# Residue changes in a nanobody modelled against a Synechocystis chemotaxis protein

The starting design is a 124-residue nanobody that sits on a largely helical face of a methyl-accepting chemotaxis protein from Synechocystis, holding it through CDR2 and CDR3. All structures and binding outcomes described here are computational predictions, not measurements.

Target sequence: MGIAVWSEDLACGYELIDLQHQHLFSLINSLDESLQKPITREELSLLLADLLEYTGFHFRCEEELMWSLDYPHLFEHRTIHEKLTKQVMDLQFRLQHEESTLAVFFDVSSFLADWLRHHIQENDIKMIHFVRRVLKEKQEQGKQVQAIG

Starting nanobody: QVQLVESGGGLVQAGDSLRLACAASGIDFEQFAMGWFRQAPGKEREYIARISPGGLNIYYADSVKGRYTISRDNAKNTAYLQMNSLKPEDTANYYCAATGGFSLLLRESGINYWGQGTQVTVSS

Here is the predicted structure of the unmutated complex.
Amino acid sequence: MGIAVWSEDLACGYELIDLQHQHLFSLINSLDESLQKPITREELSLLLADLLEYTGFHFRCEEELMWSLDYPHLFEHRTIHEKLTKQVMDLQFRLQHEESTLAVFFDVSSFLADWLRHHIQENDIKMIHFVRRVLKEKQEQGKQVQAIG
Amino acid sequence: QVQLVESGGGLVQAGDSLRLACAASGIDFEQFAMGWFRQAPGKEREYIARISPGGLNIYYADSVKGRYTISRDNAKNTAYLQMNSLKPEDTANYYCAATGGFSLLLRESGINYWGQGTQVTVSS
């Protein structure tokens, strides 16, 4: 059992996003597992780089969805994404430039697990609820147009 | 069934170039980091290059840095290793490897799938 535990109350009901969230939990658990073993600076740097790559992909998927459906809180949500991205980039920078201790990074996986759970609960579920509602309304408008013909 | 199939190996002369390819099937290729290992006769297997699932983060061992280039084409489920300025000491069996999740450490223990290898022989 990892520190980033997926549960069904985190599911937003949009398959692509739910699968990406589950993958993020898996990545955080792998990071945590790696931090419990002897690890080199190079290995930790690669793990953080790959985390940044996937979170960037995931955040872009969410932001494109929000933009395409005119989600009213897109700017606020994107700002939250940018803040985390910068925090992880700052950790990467410090890892490459600080001589001594990896102990500074031992709490990183716990921080990320808590951040992700909170972000899903407070932000992503609301965003996906909006997306699903808008898509259902568009589908219903299409049915009314077809019934006239 | 997962398969990683290497191609492009052969006999070349020092200073030549070769391009190896690794065609993957049976996996969701875009979720895997791809890597290359090599094993010279009588030596332990060496992790020489790695490329992240999205292609943005790349690692090279010092022994090949500047001479080898790893790449991937996710539309073709294929990873590549361009090898330039080959030396006789590059003679080895070259293995493609795939790793999922965060098993991204530069260690054999993090590899989920292996190819069967392709021989590269560099004569002087």
């Amino acid at each position: 059992m990892g520190i980033a535990v997926w549960s069904e109350d985190l599911a937003c009901g949009y398959e692509l996003i739910d699968l990406q969230h589950q993958h993020l939990f898996s990545l955080i658990n792998s990071l945590d597992e790696s931090l419990q073993k002897p690890i080199t600076r190079e290995e930790l740097s690669l793990l953080l780089a790959d985390l940044l790559e996937y979170t960037g992909f995931h955040f872009r998927c969410e932001e494109e969805l929000m933009w395409s459906l005119d989600y009213p809180h897109l700017f606020e949500h994107r700002t939250i994404h940018e803040k985390l991205t910068k925090q992880v980039m700052d950790l990467q920078f410090r890892l490459q430039h600080e001589e001594s201790t990896l102990a500074v990074f031992f709490d990183v996986s716990s921080f990320l697990a808590d951040w992700l759970r909170h972000h899903i609960q407070e932000n992503d579920i609301k965003m996906i609820h909006f997306v699903r509602r808008v898509l259902k309304e568009k589908q219903e408008q299409g049915k009314q147009v077809q019934a006239i013909g | 069934q997962v398969q990683l199939v290497e191609s492009g190996g052969g006999l070349v002369q020092a200073g030549d170039s070769l391009r190896l390819a690794c065609a993957a099937s049976g996996i969701d290729f875009e979720q895997f980091a791809m890597g290359w290992f090599r094993q010279a006769p009588g030596k332990e297997r060496e992790y020489i290059a790695r490329i992240s699932p999205g292609g943005l983060n790349i690692y090279y061992a010092d022994s090949v840095k500047g001479r080898y280039t790893i790449s991937r084409d996710n539309a073709k489920n294929t990873a590549y290793l361009q090898m330039n300025s080959l030396k006789p000491e590059d003679t080895a069996n070259y293995y493609c490897a795939a790793t999922g999740g965060f098993s991204l450490l530069l260690r054999e223990s993090g590899i989920n799938y292996w190819g069967q290898g392709t021989q590269v022989t560099v004569s002087s």

Numbering is sequential along each chain and follows no antibody scheme. In CDR2, Arg50 forms a salt bridge with target Asp50, Asn57 hydrogen-bonds to target Ala49 and Asp50, and Ser52 and the nearby backbone bond to target Glu53. CDR3 lays Phe102 and three leucines across target residues including Leu27, Leu46 and Leu47, while its Arg107 pairs with target Glu43. Each design is compared with its parent, the best design up to that point.

## F102L and L104F

The first design swaps two CDR3 side chains: Phe102, which rests on target Leu27 and Ser30, and Leu104, which lies against target Leu47 and Asp50. Predicted affinity rises, and this design becomes the parent.

Leu102 keeps the old contacts and takes over Leu47 and Asp50, while Phe104 meets target Lys37. Binder Leu105 loses target Glu43. A branched aliphatic side chain may fit between the target's leucines better than a ring, although neither change is tested alone.

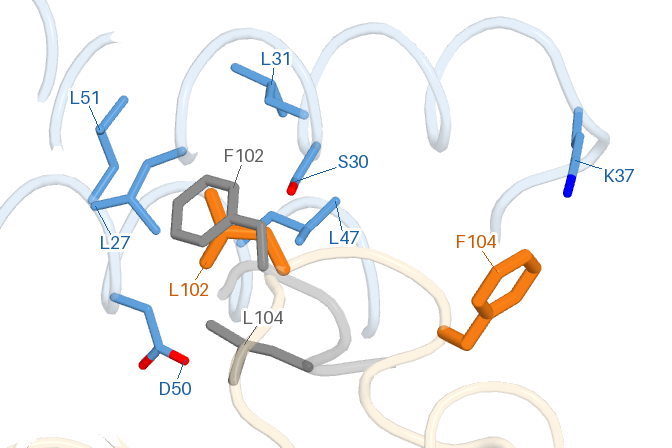
F102L and L104F, with old side chains in gray, new ones in orange and target residues, including Leu27, Lys37 and Leu47, in blue. Dashes in these pictures mark polar contacts in a single prediction; only those that persist from model to model count as bonds in the text.

## L106V

Leu106 in CDR3, which contacts target Glu42, Glu43 and Leu46, is shortened to valine. The modelled interaction gets far weaker, and the parent stays.

No reliable pose emerges. Valine may be too short to cover Leu46 and the aliphatic stems of the glutamates.

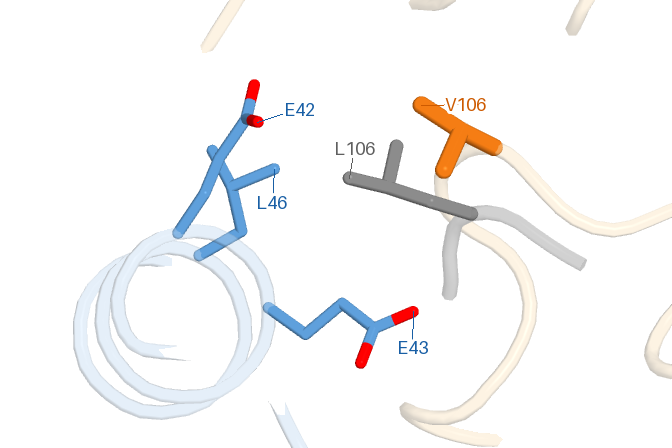
L106V beside target Glu42, Glu43 and Leu46.

## G54L

Gly54 in CDR2 offers only a backbone hydrogen bond to target Glu53. Replacing it with leucine is computed to be favorable, and the change is kept.

The bond survives, and the new side chain lies against Glu53 and target Phe57, probably burying nonpolar surface that glycine leaves exposed.

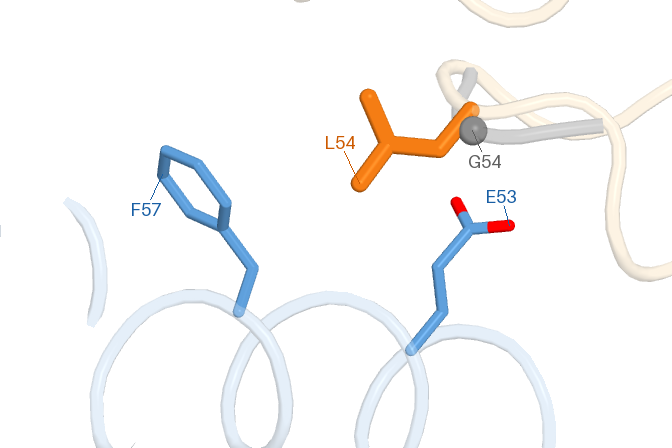
G54L with target Glu53 and Phe57.

## Y59G and S103P

This design changes Tyr59 in CDR2, which leans on target Glu42, and Ser103 in CDR3, which grazes target Ser30 and Ser34. It underperforms badly in silico and is discarded.

Gly59 makes no lasting contact. Pro103 meets target Leu47 and Asp50, while binder Leu102 loses Leu47. Either the missing ring or a loop rearranged by proline could be responsible.

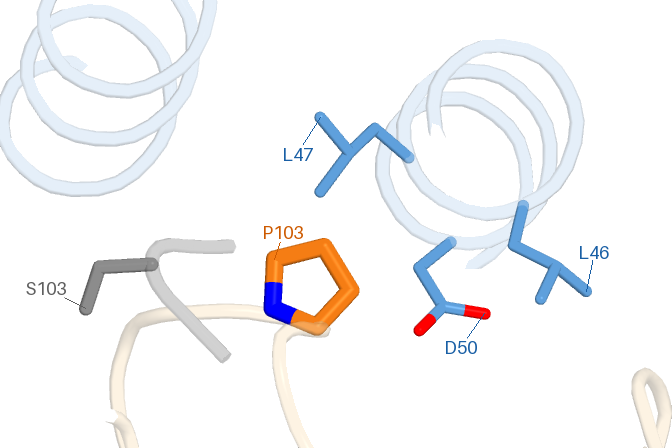
S103P near target Leu46, Leu47 and Asp50, with the old binder superposed on the new pose.

## L54F and L106I

Two leucines change together: Leu54, on target Glu53 and Phe57, and Leu106, on target Glu42, Glu43 and Leu46. Predicted affinity falls sharply, so both leucines remain.

Phe54 keeps its predecessor's contacts and adds target Tyr54, whereas Ile106 loses Glu42. Isoleucine, like valine, branches at the beta carbon, which suggests that position 106 dislikes this shape. Crowding by Phe54 cannot be excluded.

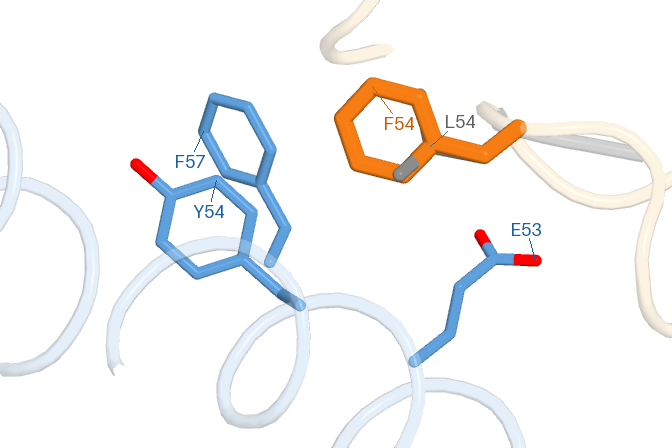
L54F with target Glu53, Tyr54 and Phe57.

## S103R

Ser103, only lightly in contact with target Ser30 and Ser34, now becomes arginine. The design outperforms its parent in silico and replaces it.

Arg103 forms a salt bridge with target Glu33, although binder Leu106 loses target Glu43. A long polar side chain may suit this polar edge of the site, with or without help from its charge.

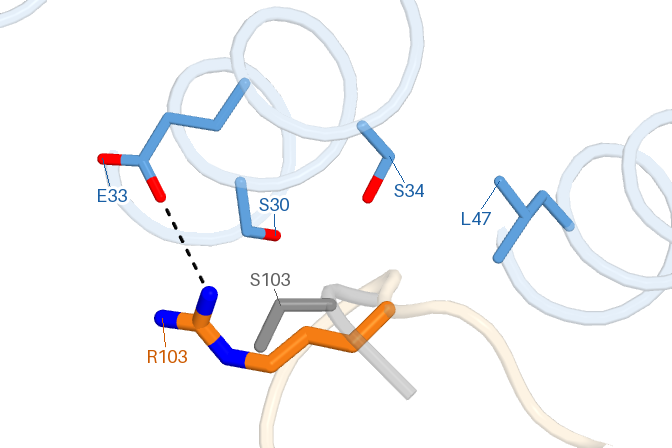
S103R with target Ser30, Glu33, Ser34 and Leu47.

## L105P

Leu105 in CDR3, which covers target Leu46 and Leu47, is replaced by proline. The modelled interaction gets stronger, and proline is carried forward.

Pro105 holds both leucines and adds target Glu43. Its ring supplies compact nonpolar surface and may stiffen the loop in a suitable shape. The salt bridge from Arg103 to target Glu33 disappears, so that pairing seems dispensable.

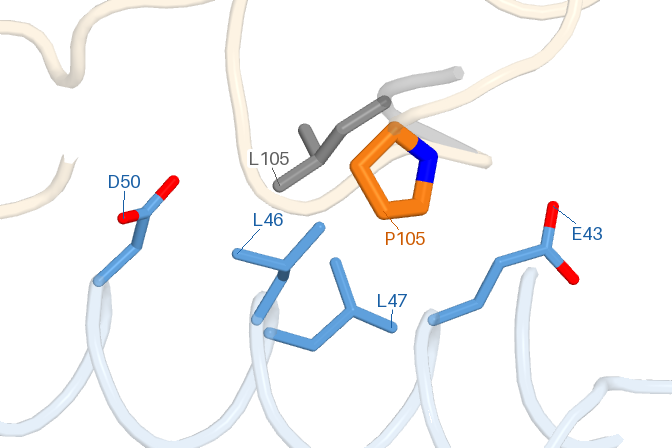
L105P with target Glu43, Leu46, Leu47 and Asp50.

## Q31Y

In CDR1, Gln31 rests against target His23. With tyrosine there, predicted affinity is essentially unchanged, and the parent is retained.

Tyr31 also meets His23, while binder Tyr59 loses target Glu42. An aromatic ring apparently offers little that glutamine does not.

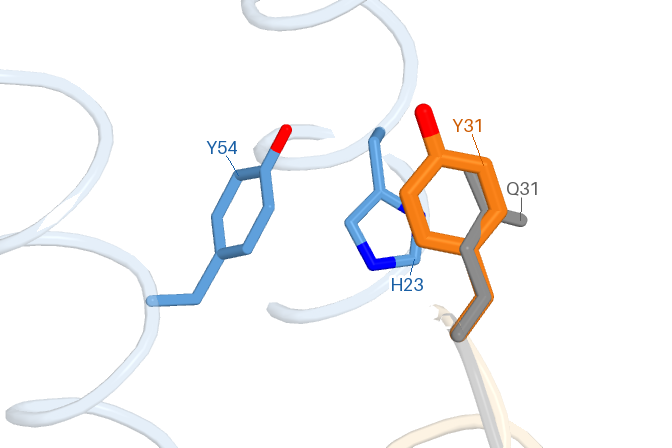
Q31Y near target His23 and Tyr54.

## L56G, Y59T and G101D

Of the residues changed here, Leu56 contacts target Glu53 through both side chain and backbone, Tyr59 lies on target Glu42 and Leu46, and Gly101 skims target Leu27 and Ser30. The combination is computed to be strongly unfavorable and is dropped.

Gly56 retains only the backbone bond, Thr59 scarcely reaches Leu46, and Asp101 only brushes Ser30. Binder Leu102, Pro105 and Leu106 also lose contacts, although Arg50 gains target Leu46 and Arg103 regains target Glu33. Lost CDR2 packing is a plausible cause, as is the added negative charge near an acidic surface.

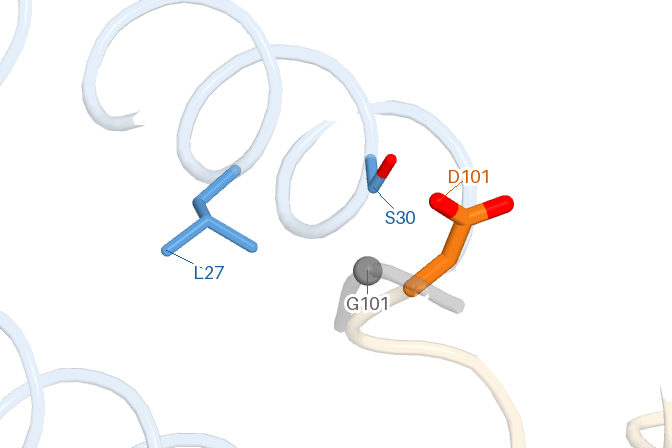
G101D beside target Leu27 and Ser30.

## R50H

Binder Arg50, the salt-bridge partner of target Asp50, becomes histidine. Predicted affinity falls steeply, and arginine stays.

The variant has no dependable pose. Histidine is shorter and mostly uncharged at neutral pH, so it probably cannot sustain the ion pair.

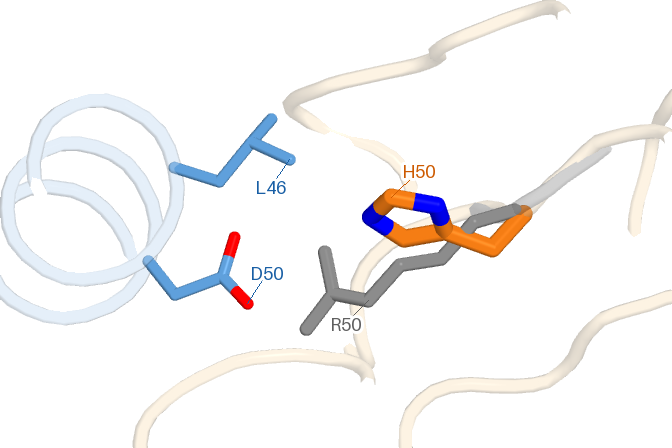
R50H near target Leu46 and Asp50, with the variant superposed on the earlier design's pose.

## Q31Y, F104Q and I111V

Gln31, on target His23, changes again, together with Phe104, on target Ser34 and Lys37, and Ile111, a CDR3 residue with no persistent target contact. This design outperforms the parent in silico, and all three changes are kept.

Tyr31 stays on His23, and Val111 remains out of contact. Gln104 still lies against Lys37, bonds through its backbone to Ser34, and hydrogen-bonds to the backbone of target Pro38. Binder Arg103 gains a backbone bond to target Ser30. An amide may suit the exposed target loop better than a phenyl ring, but the credit cannot be assigned to one change.

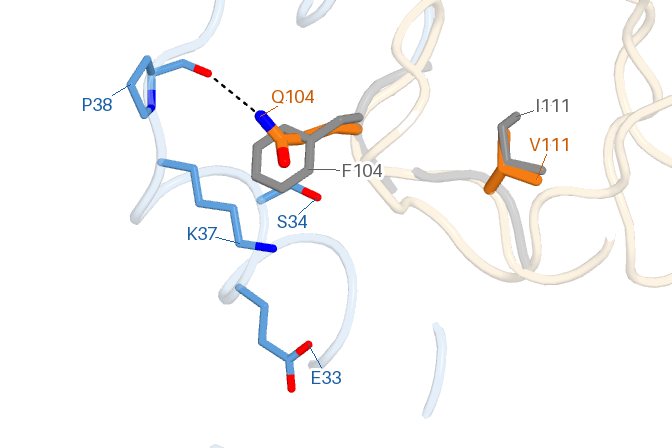
F104Q and I111V, shown with target Glu33, Ser34, Lys37 and Pro38.

## R103A and P105K

Arg103 bonds through its backbone to target Ser30, and Pro105 sits on target Glu43, Leu46 and Leu47. With alanine and lysine in their places, the modelled interaction gets much weaker, and the parent stands.

No trustworthy pose is found. Lysine may disrupt the nonpolar patch and loosen the loop, though shortening residue 103 could also contribute.

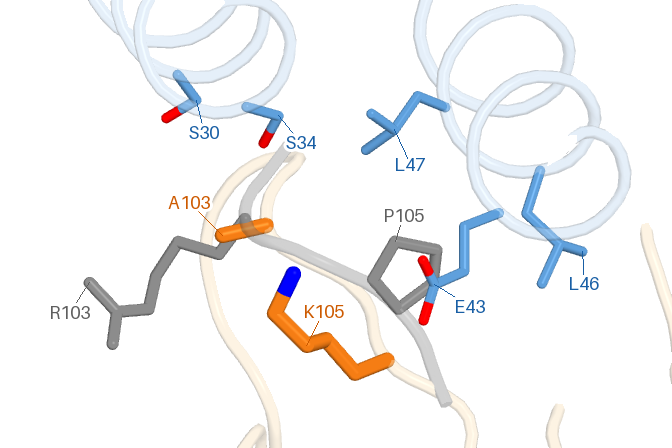
R103A and P105K with target Ser30, Ser34, Glu43, Leu46 and Leu47.

## P53I

Pro53 in CDR2 makes only glancing contact with target Asp50 and Glu53. Isoleucine here is computed to be unfavorable and is not adopted.

Ile53 merely brushes target Leu27 and Glu53, and binder Arg103 loses its backbone bond to target Ser30. These contacts explain little, and proline may matter mainly for the shape of CDR2.

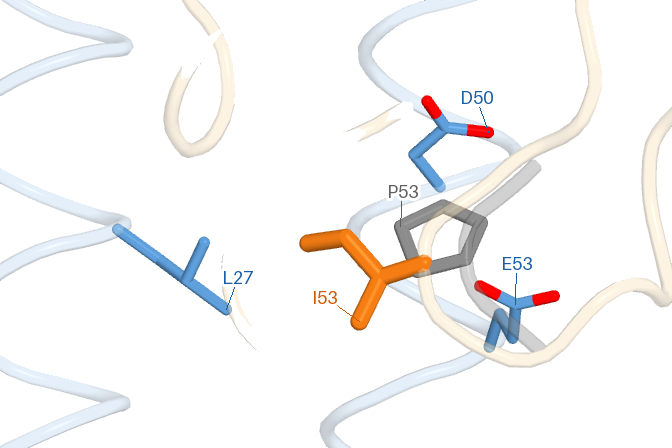
P53I near target Leu27, Asp50 and Glu53.

## Q104N

Gln104, which engages target Ser34, Lys37 and Pro38, is shortened to asparagine. The design performs about as well as its parent in silico and does not replace it.

Asn104 only grazes Ser34 and Lys37, and binder Leu102 and Arg103 lose contacts with target Ser30. That these losses cost so little suggests the hydrogen bonds of Gln104 are not essential.

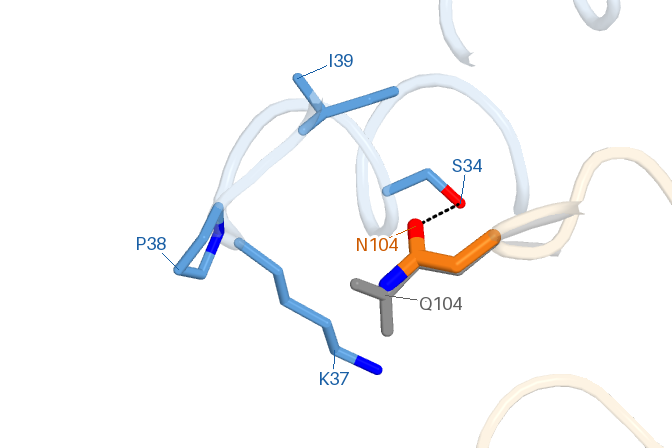
Q104N with target Ser34, Lys37, Pro38 and Ile39.

## R103Q

Arg103, with its backbone bond to target Ser30, becomes glutamine. Predicted affinity holds roughly steady, and the parent keeps arginine.

Gln103 preserves the bond. Positive charge thus appears unnecessary in this setting, where another long polar residue serves as well.

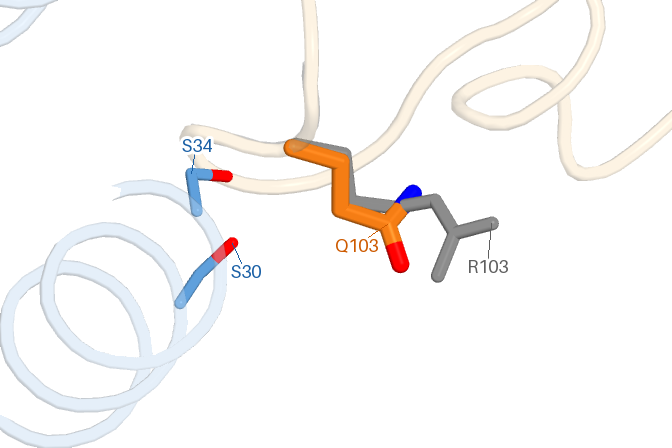
R103Q beside target Ser30 and Ser34.

## Y31F and P105K

This design changes Tyr31, on target His23, and Pro105, on target Glu43, Leu46 and Leu47. It underperforms by a wide margin in silico and is set aside.

Phe31 keeps His23. Lys105 retains Leu47 and forms a salt bridge with target Asp50, but leaves Glu43 and Leu46. Binder Arg103 loses its bond to target Ser30, and Gln104 parts from target Ser34 and Lys37. Lysine is the likelier cause, since both designs containing it fare poorly, but it is never tested alone.

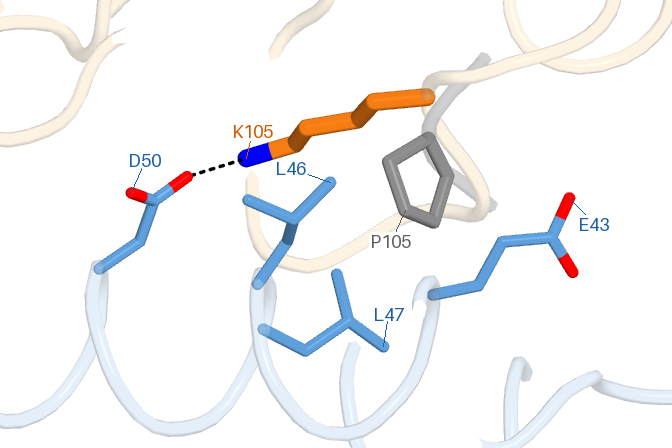
P105K with target Glu43, Leu46, Leu47 and Asp50.

## The final design

The best design overall is the one made by Q31Y, F104Q and I111V, which also inherits G54L, F102L, S103R and L105P. Its predicted affinity is far above that of the starting design, and its interface is modelled with confidence.

Final nanobody: QVQLVESGGGLVQAGDSLRLACAASGIDFEYFAMGWFRQAPGKEREYIARISPLGLNIYYADSVKGRYTISRDNAKNTAYLQMNSLKPEDTANYYCAATGGLRQPLRESGVNYWGQGTQVTVSS

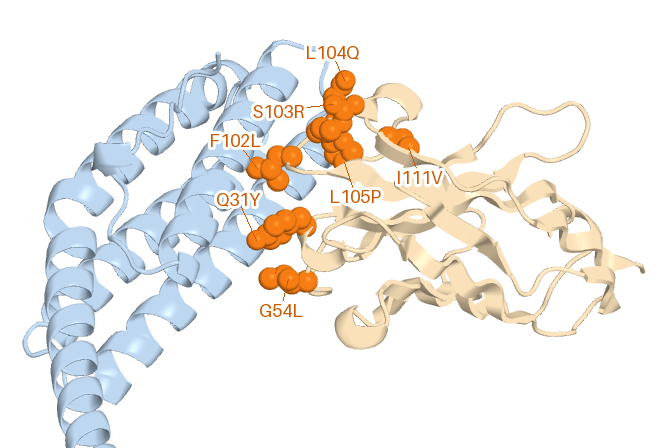
The whole final complex, with the target in pale blue, the binder in pale orange and side chains that differ from the start as orange spheres.

## What this target wants from a binder

The predictions favor compact nonpolar CDR3 side chains over the target's leucines. Binder Leu102 fits among target Leu27, Leu31, Leu47 and Leu51, Pro105 covers Leu46 and Leu47, and Leu106 spans Glu42, Glu43 and Leu46.

On the acidic part of the site, they favor arginine at binder position 50, opposite target Asp50. Binder Arg107 pairs with Glu43, and Ser52 and Asn57 bond to Glu53 and Asp50, though none of these is varied. Leucine at binder position 54 adds useful packing on target Phe57.

The edges are more tolerant, accepting arginine or glutamine at binder position 103, either amide at 104, and glutamine or tyrosine at 31. The predictions argue against histidine at 50, isoleucine at 53 and beta-branched residues at 106. On evidence from combined changes only, they also discourage lysine at 105 and trimming Leu56 or Tyr59.